Stepwise mutation of a minibinder against a Calditrichota 8-oxo-dGTP diphosphatase

The starting design was a 70-residue, three-helix minibinder set against the strands and neighboring loops of 8-oxo-dGTP diphosphatase from Calditrichota. The target sequence may represent one domain of the enzyme. Binding was never measured, and all structures and outcomes described here were computed.

Target sequence: MIPVTAALIVNDQGEVLIARRKSHLRNGGKWEFPGGKLRPGEAPEACLCRELEEEMGITIEVYAPFWAVNHAYPTQNILLLGYFCRITGENWRLTDHDEIRWVSRFRLLDYDLSDADVEIARRLRQLPALPSMKSTPS

Starting design: PPPRLTAREVKRRKRRLIRKAVRYLRIIGQSDDDDDKEAAIAGFNAAWDAFWDLGVDSAEVLEEIIKAVQ

Predicted complex (target, then binder):
Amino acid sequence: MIPVTAALIVNDQGEVLIARRKSHLRNGGKWEFPGGKLRPGEAPEACLCRELEEEMGITIEVYAPFWAVNHAYPTQNILLLGYFCRITGENWRLTDHDEIRWVSRFRLLDYDLSDADVEIARRLRQLPALPSMKSTPS
Amino acid sequence: PPPRLTAREVKRRKRRLIRKAVRYLRIIGQSDDDDDKEAAIAGFNAAWDAFWDLGVDSAEVLEEIIKAVQ
């Protein structure tokens, strides 16, 4: 069983960040919530911070768990751990993605998401509201 | 306001939640009954939320769960 993280990054308008994988990579052209596999002994929150800095050049704060998806693929069993995050620092440098987009939770399912991310998106759509986080003054 | 838990109470609740989480993941991976799987998914997520509320070391908890489920 492989633990994997997904960042549900929420902006001040209540939109969620998705990113499209570069066309030549695995799952190229699909949209996803950014994240990655945990290293041995790594906390999911630390994994998210590390992966988002490495892949996108952003600093985040993880402020709430949301939903875990257990998904059995033919070659591996993954445990996808979704967490609500906010951006606390921006130096955008995309390495594995060619576009980011801020999307209302009601429009996420209009995008070609990976199977595990579809389940998270369905759960987000069903929420009466996204969890609040203190806003940083603009 | 909820009372603060002692370290002993946190440890006891953490152990109980780990056992529940392991049981739920085994049901998800092994059961042929969709209703049992849906209940186990909900149960696992309730346990995962409770770990967060307890403020326990999430790396330690996750490692124990994965080791136990294999």

The binder's second helix lay across the target's strands. Its I41 rested on target W67, and its F44 on target A68 and L79. Binder N45 lay against W67 and A68 and hydrogen-bonded to the A68 backbone. Binder W48 touched L81 and hydrogen-bonded to Y83, while binder W52 met target E45, V62, Y63, A64, P65 and Y83.

From the first helix, L25 and I28 reached target M1 and N70, respectively. From the third, S58 hydrogen-bonded to target E45, A59 touched A43, L62 sat against P3 and L81, and I66 also met P3. Each step mutated the best design so far, called the parent, and was compared with it.

In step 1, A to I at position 42 was predicted to be favorable for binding. Neither side chain at this second-helix position made steady contact with the target, so the contacts did not explain the gain. The larger hydrophobic group may have improved packing within the binder. The variant became the parent.

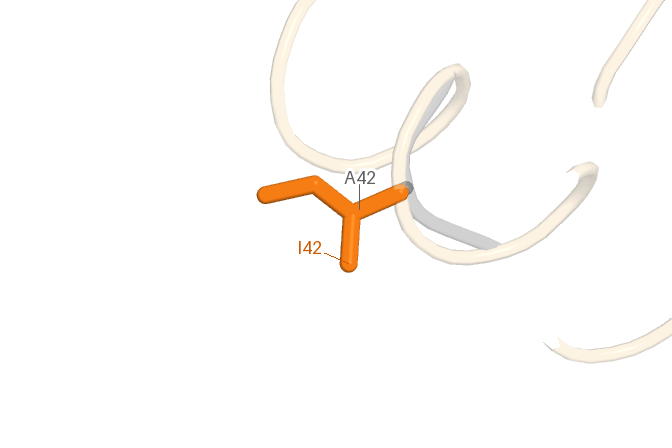
A to I at binder position 42, with no target residue near enough to draw; close-ups show the old side chain in gray, the new one in orange and target residues in blue. In every panel, a dashed line is a polar contact in that particular model; some don't hold up in repeat predictions, and the text doesn't count them.

Step 2 combined F to A at position 44 with L to K at position 62, and the variant was expected to bind far more weakly than the parent. Binder F44 had covered target A68 and L79, and binder L62 had covered target P3 and L81. After mutation, the binder could no longer be placed reliably on the target. Alanine removed an aromatic ring from one nonpolar patch and lysine brought a charge to another. Either could have been responsible, and both were discarded.

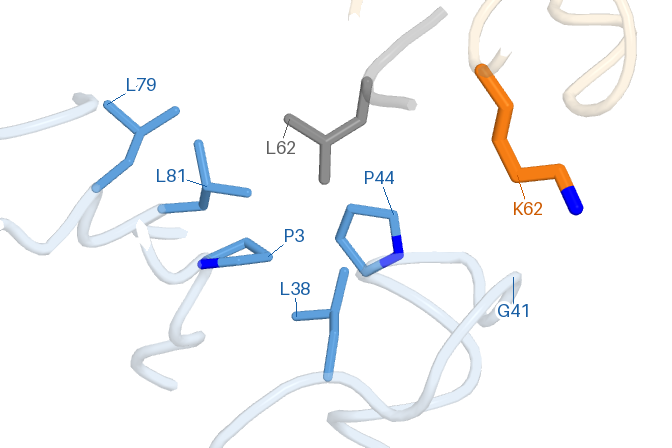
L to K at binder position 62, with the variant laid onto the earlier pose beside target P3, L38, G41, P44, L79 and L81.

For step 3, I to L at position 66, the computed call was no real difference. Isoleucine on the third helix had touched target P3, and leucine kept that contact while also reaching target M1. The two side chains match in size and are similarly hydrophobic, which probably explained why either would serve. The added contact brought no clear benefit, and the parent kept I66.

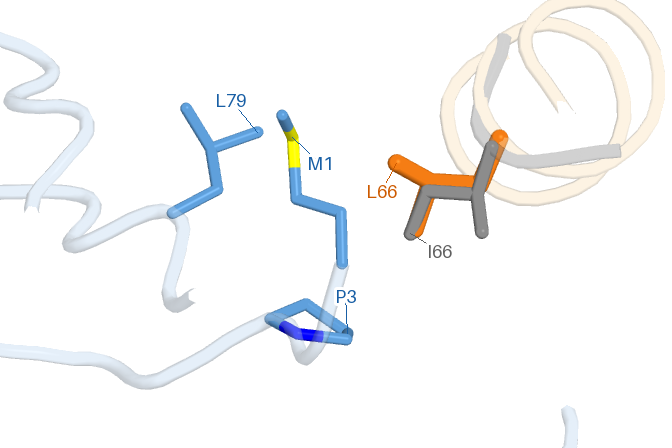
I to L at binder position 66, shown with target M1, P3 and L79.

Mutated from S to R at position 58 in step 4, the binder was predicted to hold the target less strongly. The hydrogen bond from serine to target E45 gave way to a salt bridge with the same residue. Although the charges were complementary, a long, flexible arginine pays a price to become ordered and shed water. Serine also suits the start of a helix, where this residue sat, so the small polar group may simply have fitted better. S58 was retained.

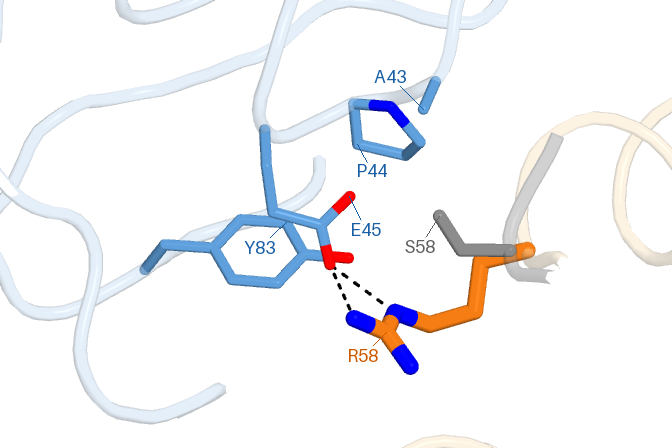
S to R at binder position 58, shown with target A43, P44, E45 and Y83.

As far as modelled binding went, N to D at position 45 in step 5 was highly detrimental. The asparagine, in the middle of the second helix, had lain against target W67 and A68 and hydrogen-bonded to the A68 backbone. The aspartate variant had no dependable binding arrangement. Aspartate has almost the same shape, but it is charged and lacks the amide's hydrogen-bond donor. A plausible reading was that the target's backbone needed that donor, and the mutation was dropped.

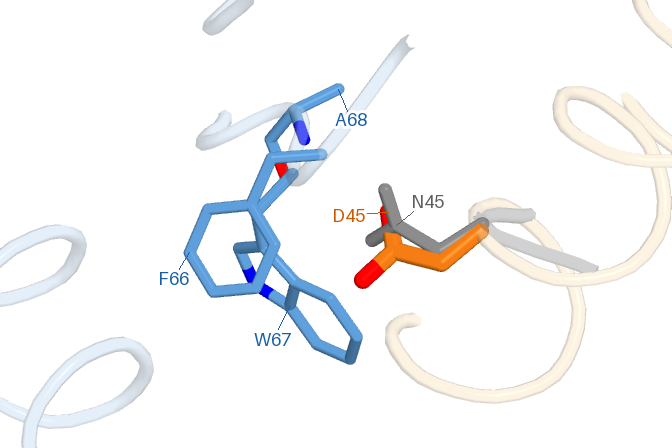
N to D at binder position 45, with the variant superimposed on the earlier pose near target F66, W67 and A68.

In step 6, F to P at position 44 together with S to W at position 58 was predicted to be very unfavorable for binding. The parent had used these positions to cover target A68 and L79 and to hydrogen-bond to target E45, and the variant's position on the target was uncertain. Proline tends to break a helix, and tryptophan is very bulky for a site that had held serine. Their effects could not be separated, and neither was kept.

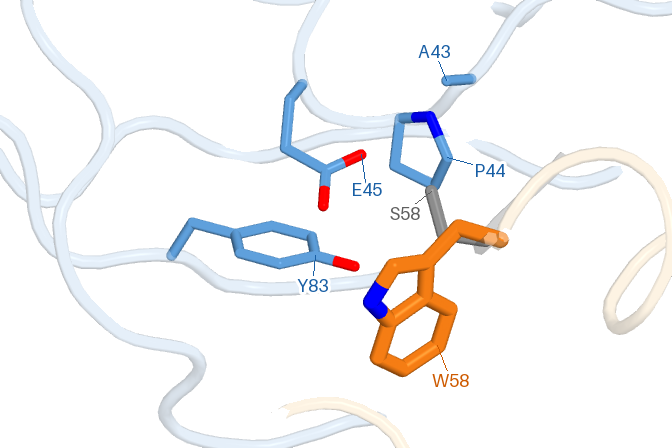
S to W at binder position 58, with the variant laid onto the earlier pose beside target A43, P44, E45 and Y83.

The step 7 variant, N to L at position 45, was expected to show much weaker binding than the parent. No convincing complex emerged once the asparagine facing target W67 and A68 was replaced. Leucine is close in size and uncharged, but it cannot hydrogen-bond through its side chain. Taken with the aspartate result, this suggested that the site required a neutral amide able to pair with the A68 backbone. N45 stayed.

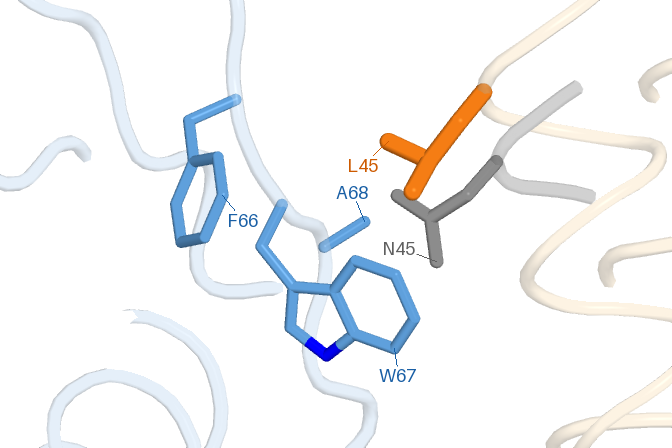
N to L at binder position 45, shown with target F66, W67 and A68.

For W to M at position 52 in step 8, the predicted call was far worse. The tryptophan, late in the second helix, had spread over target E45, the stretch from V62 to P65, and Y83. With methionine, the binder had no well-defined placement. A thin, flexible chain presumably could not fill the space occupied by a broad, rigid ring system, even though both are hydrophobic. The parent kept W52.

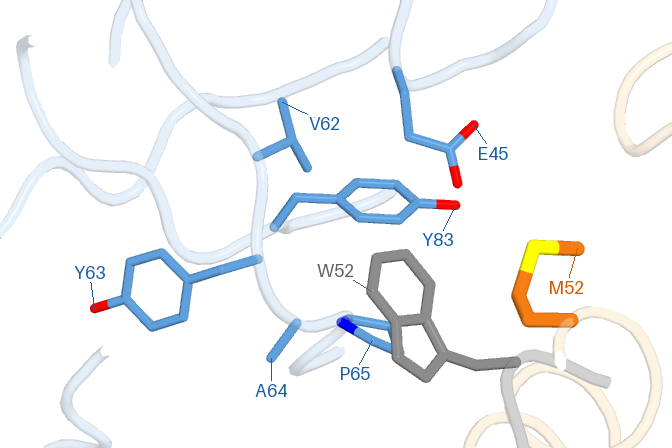
W to M at binder position 52, shown with target E45, V62, Y63, A64, P65 and Y83.

With D to V at position 49 in step 9, the binder was predicted to engage the target more strongly. The aspartate on the second helix had grazed target P65 and F66, and valine only brushed P65. Since no contact was gained, the benefit may have come from removing a charge beside a nonpolar part of the target, where it could not be fully hydrated. This variant, carrying I42 and V49, became the parent.

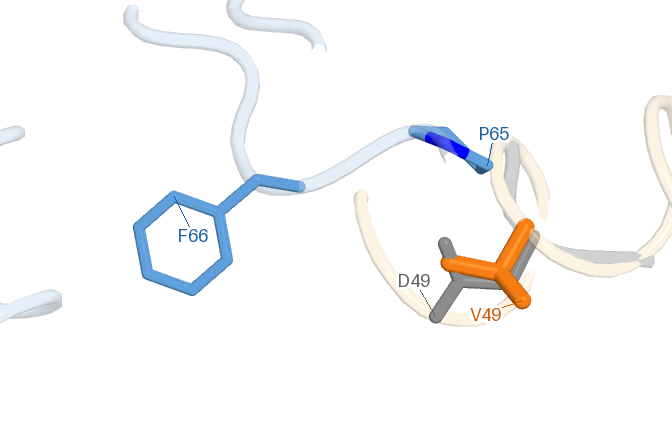
D to V at binder position 49, shown with target P65 and F66.

In terms of predicted binding, A to P at position 7 in step 10 was neutral. This position near the start of the first helix had no lasting contact with the target before or after. Proline is often tolerated in the first turn of a helix, which may be why it did no evident harm. It was not carried forward.

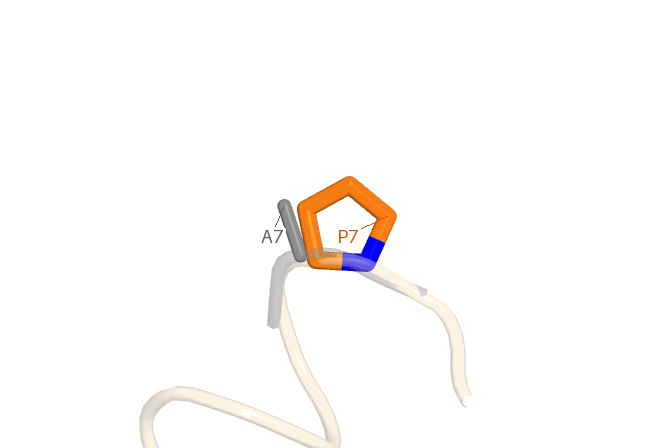
A to P at binder position 7, with no target residue close enough to draw.

In step 11, R to G at position 4 was computed to be neutral for binding. Neither residue in the binder's N-terminal loop engaged the target steadily. The lost charge and added flexibility apparently mattered little there, and the parent was unchanged.

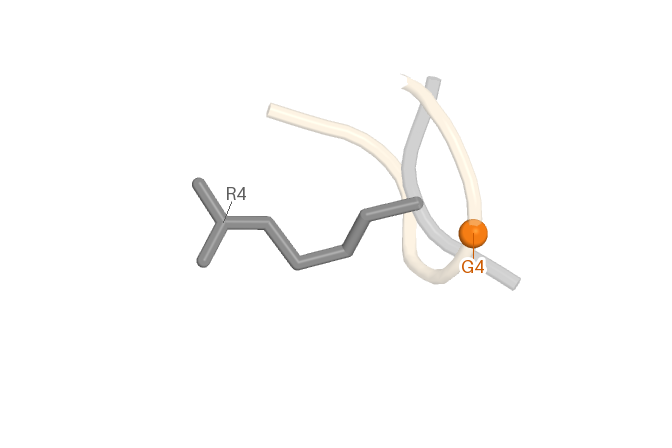
R to G at binder position 4, with no target residue within drawing range.

Step 12 paired R to G at position 4 with I to E at position 41, giving a variant expected to bind on par with the parent. Position 4 again stayed clear of the target. At position 41 on the second helix, the isoleucine's contact with target W67 was exchanged for a salt bridge to target R123, but the glutamate also came close to the negatively charged target E119. The new attraction may have been offset by that repulsion and the lost packing. Neither mutation was adopted.

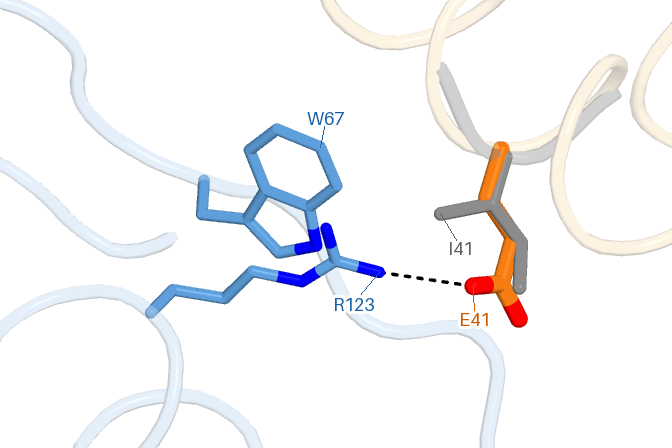
I to E at binder position 41, shown with target W67 and R123.

Step 13 returned to I to L at position 66, now in the parent containing V49, and the predicted call was again no difference. Leucine once more touched both target M1 and P3, where isoleucine had touched only P3. The repeat supported the view that either aliphatic side chain suited this site. I66 remained.

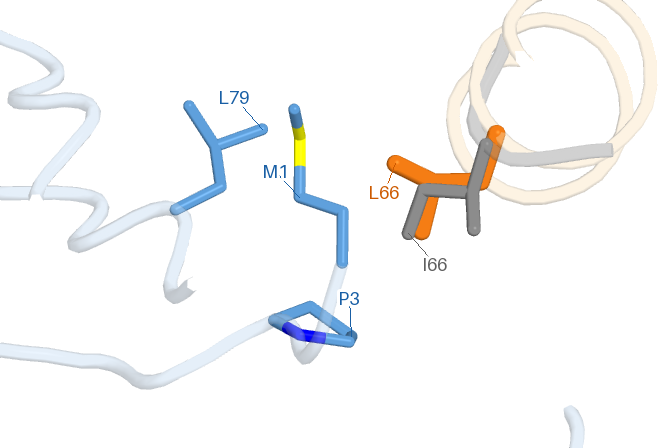
I to L at binder position 66, drawn with target M1, P3 and L79.

Changed from F to R at position 44 in step 14, the binder was predicted to bind far less strongly. The ring that had rested on target A68 and L79 was gone, and the variant could not be positioned with confidence. Arginine is large, but its charged end is a poor partner for these nonpolar side chains. This single mutation showed that replacing F44 could undo the modelled complex by itself, and it was rejected.

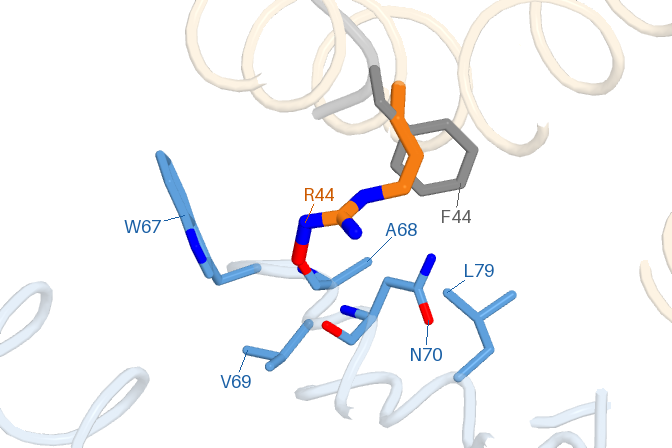
F to R at binder position 44, shown with target W67, A68, V69, N70 and L79.

For computed binding, F to N at position 44 in step 15 was strongly detrimental. Asparagine made only glancing contact with target A68 and L79. Binder L25 also lost its contact with target M1, and binder W48 lost its hydrogen bond to target Y83. These wider losses suggested that the phenylalanine helped seat the whole binder. A need for a large nonpolar group would fit every variant tried at this position, and F44 was kept.

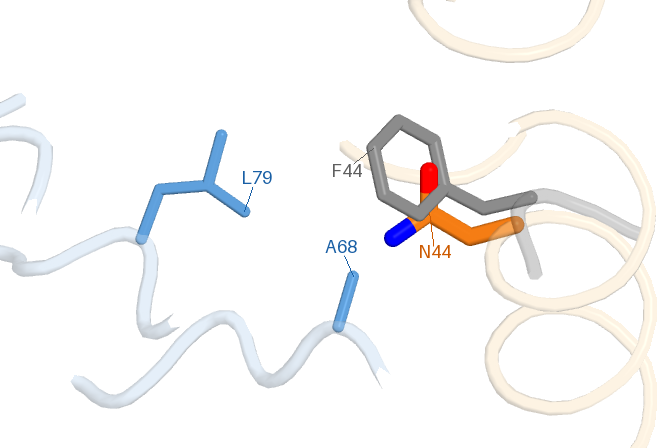
F to N at binder position 44, shown with target A68 and L79.

In step 16, G to Q at position 29 together with K to E at position 67 was predicted to be favorable for binding. Glycine on the first helix had made no steady target contact, whereas glutamine hydrogen-bonded to target N70. Position 67 on the third helix stayed out of the interface with either residue. The new hydrogen bond and glutamine's greater helix preference offered a plausible explanation, but the charge reversal could also have contributed, and neither mutation was tested alone. Both entered the parent.

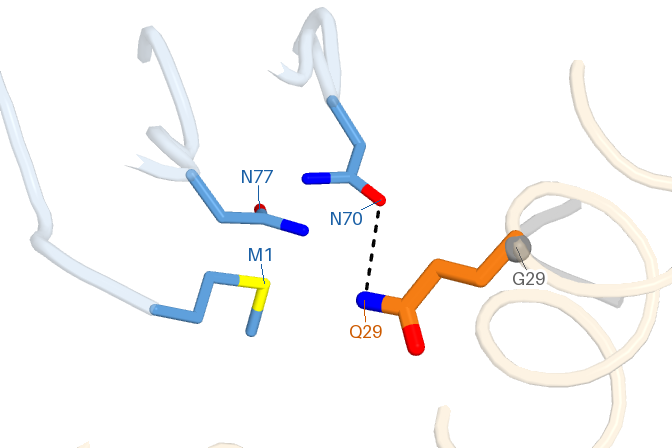
G to Q at binder position 29, shown with target M1, N70 and N77.

The step 17 variant, G to K at position 55, was expected to bind about as well as the parent. This residue lay in the loop between the second and third helices and formed no steady target contact in either form. The lysine probably pointed into solvent, and it was not retained.

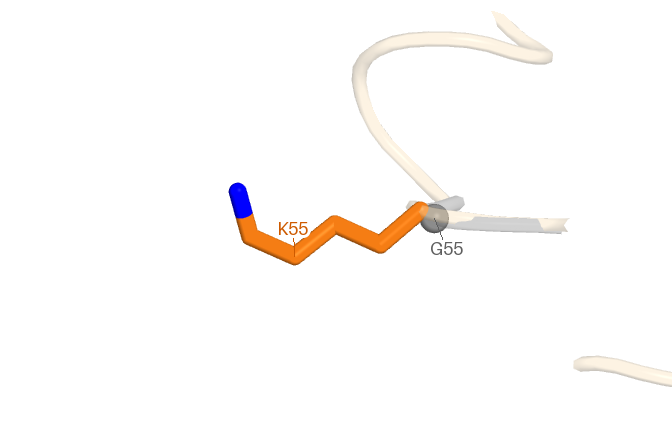
G to K at binder position 55, with no target residue near enough to draw.

For step 18, R to K at position 15 plus R to K at position 26, the modelled call was no appreciable difference. Both first-helix positions lacked persistent contact with the target before and after. The mutations preserved the positive charges and presumably changed little else. The parent kept both arginines.

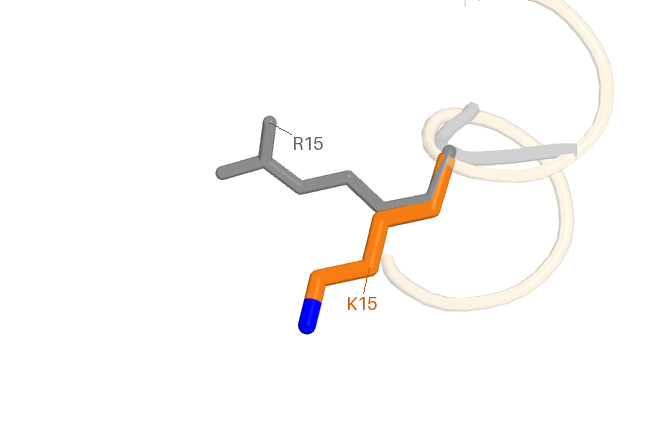
R to K at binder position 15, with no target residue close enough to show.

Given P to E at position 3 in step 19, the binder was predicted to bind about as strongly as before. Neither the proline nor the glutamate in its N-terminal loop made steady contact with the target. As at neighboring position 4, the identity of the side chain seemed to matter little, and the mutation was not adopted.

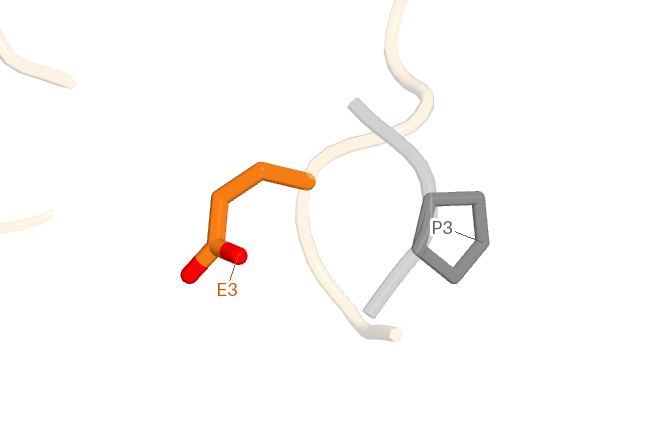
P to E at binder position 3, with the old binder laid onto the new pose and no target residue near enough to draw.

The best design overall was the one produced in step 16. It carried G to Q at position 29, A to I at position 42, D to V at position 49 and K to E at position 67. Its predicted binding was far better than that of the starting design, and its interface was modelled with confidence. Most original contacts persisted. Target N70 now met binder L25 and Q29 in place of I28, and binder E38, though never mutated, formed a salt bridge with target R123.

Final design: PPPRLTAREVKRRKRRLIRKAVRYLRIIQQSDDDDDKEAAIIGFNAAWVAFWDLGVDSAEVLEEIIEAVQ

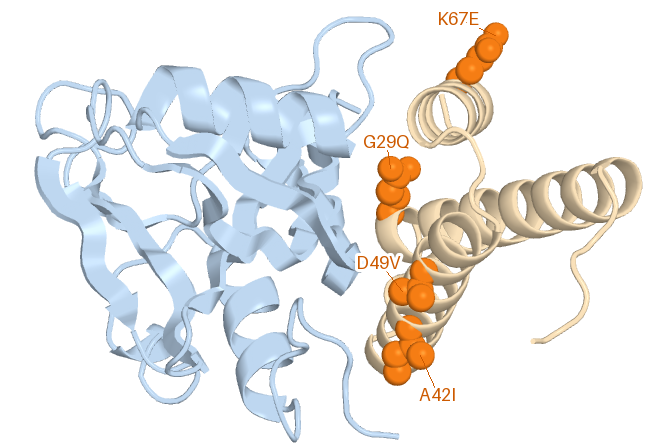
The whole final complex, with the target in pale blue, the binder in pale orange and side chains that differ from the start as orange spheres.

For this target, the predictions favored an interface carried by the binder's second helix. They called for a large nonpolar side chain at position 44 over target A68 and L79, a neutral amide at position 45 to bond with the A68 backbone, and a broad aromatic group at position 52 against V62 to P65 and Y83. Binder W48, L25 and A59 added contacts but were never varied, and L62 was changed only as part of a pair. Around this core, the predictions favored serine at position 58 facing target E45, isoleucine at 42, valine over aspartate at 49, and glutamine at 29 together with glutamate at 67. Position 66 accepted either isoleucine or leucine against target P3, and position 41 tolerated glutamate.

The changes to avoid, by the same predictions, were a polar or charged residue at position 44, loss of the amide at 45, a slimmer side chain at 52 and arginine at 58. A new salt bridge or an extra contact did not in itself improve predicted binding, and the mutations tried in the binder's loops and early first helix left it essentially unchanged.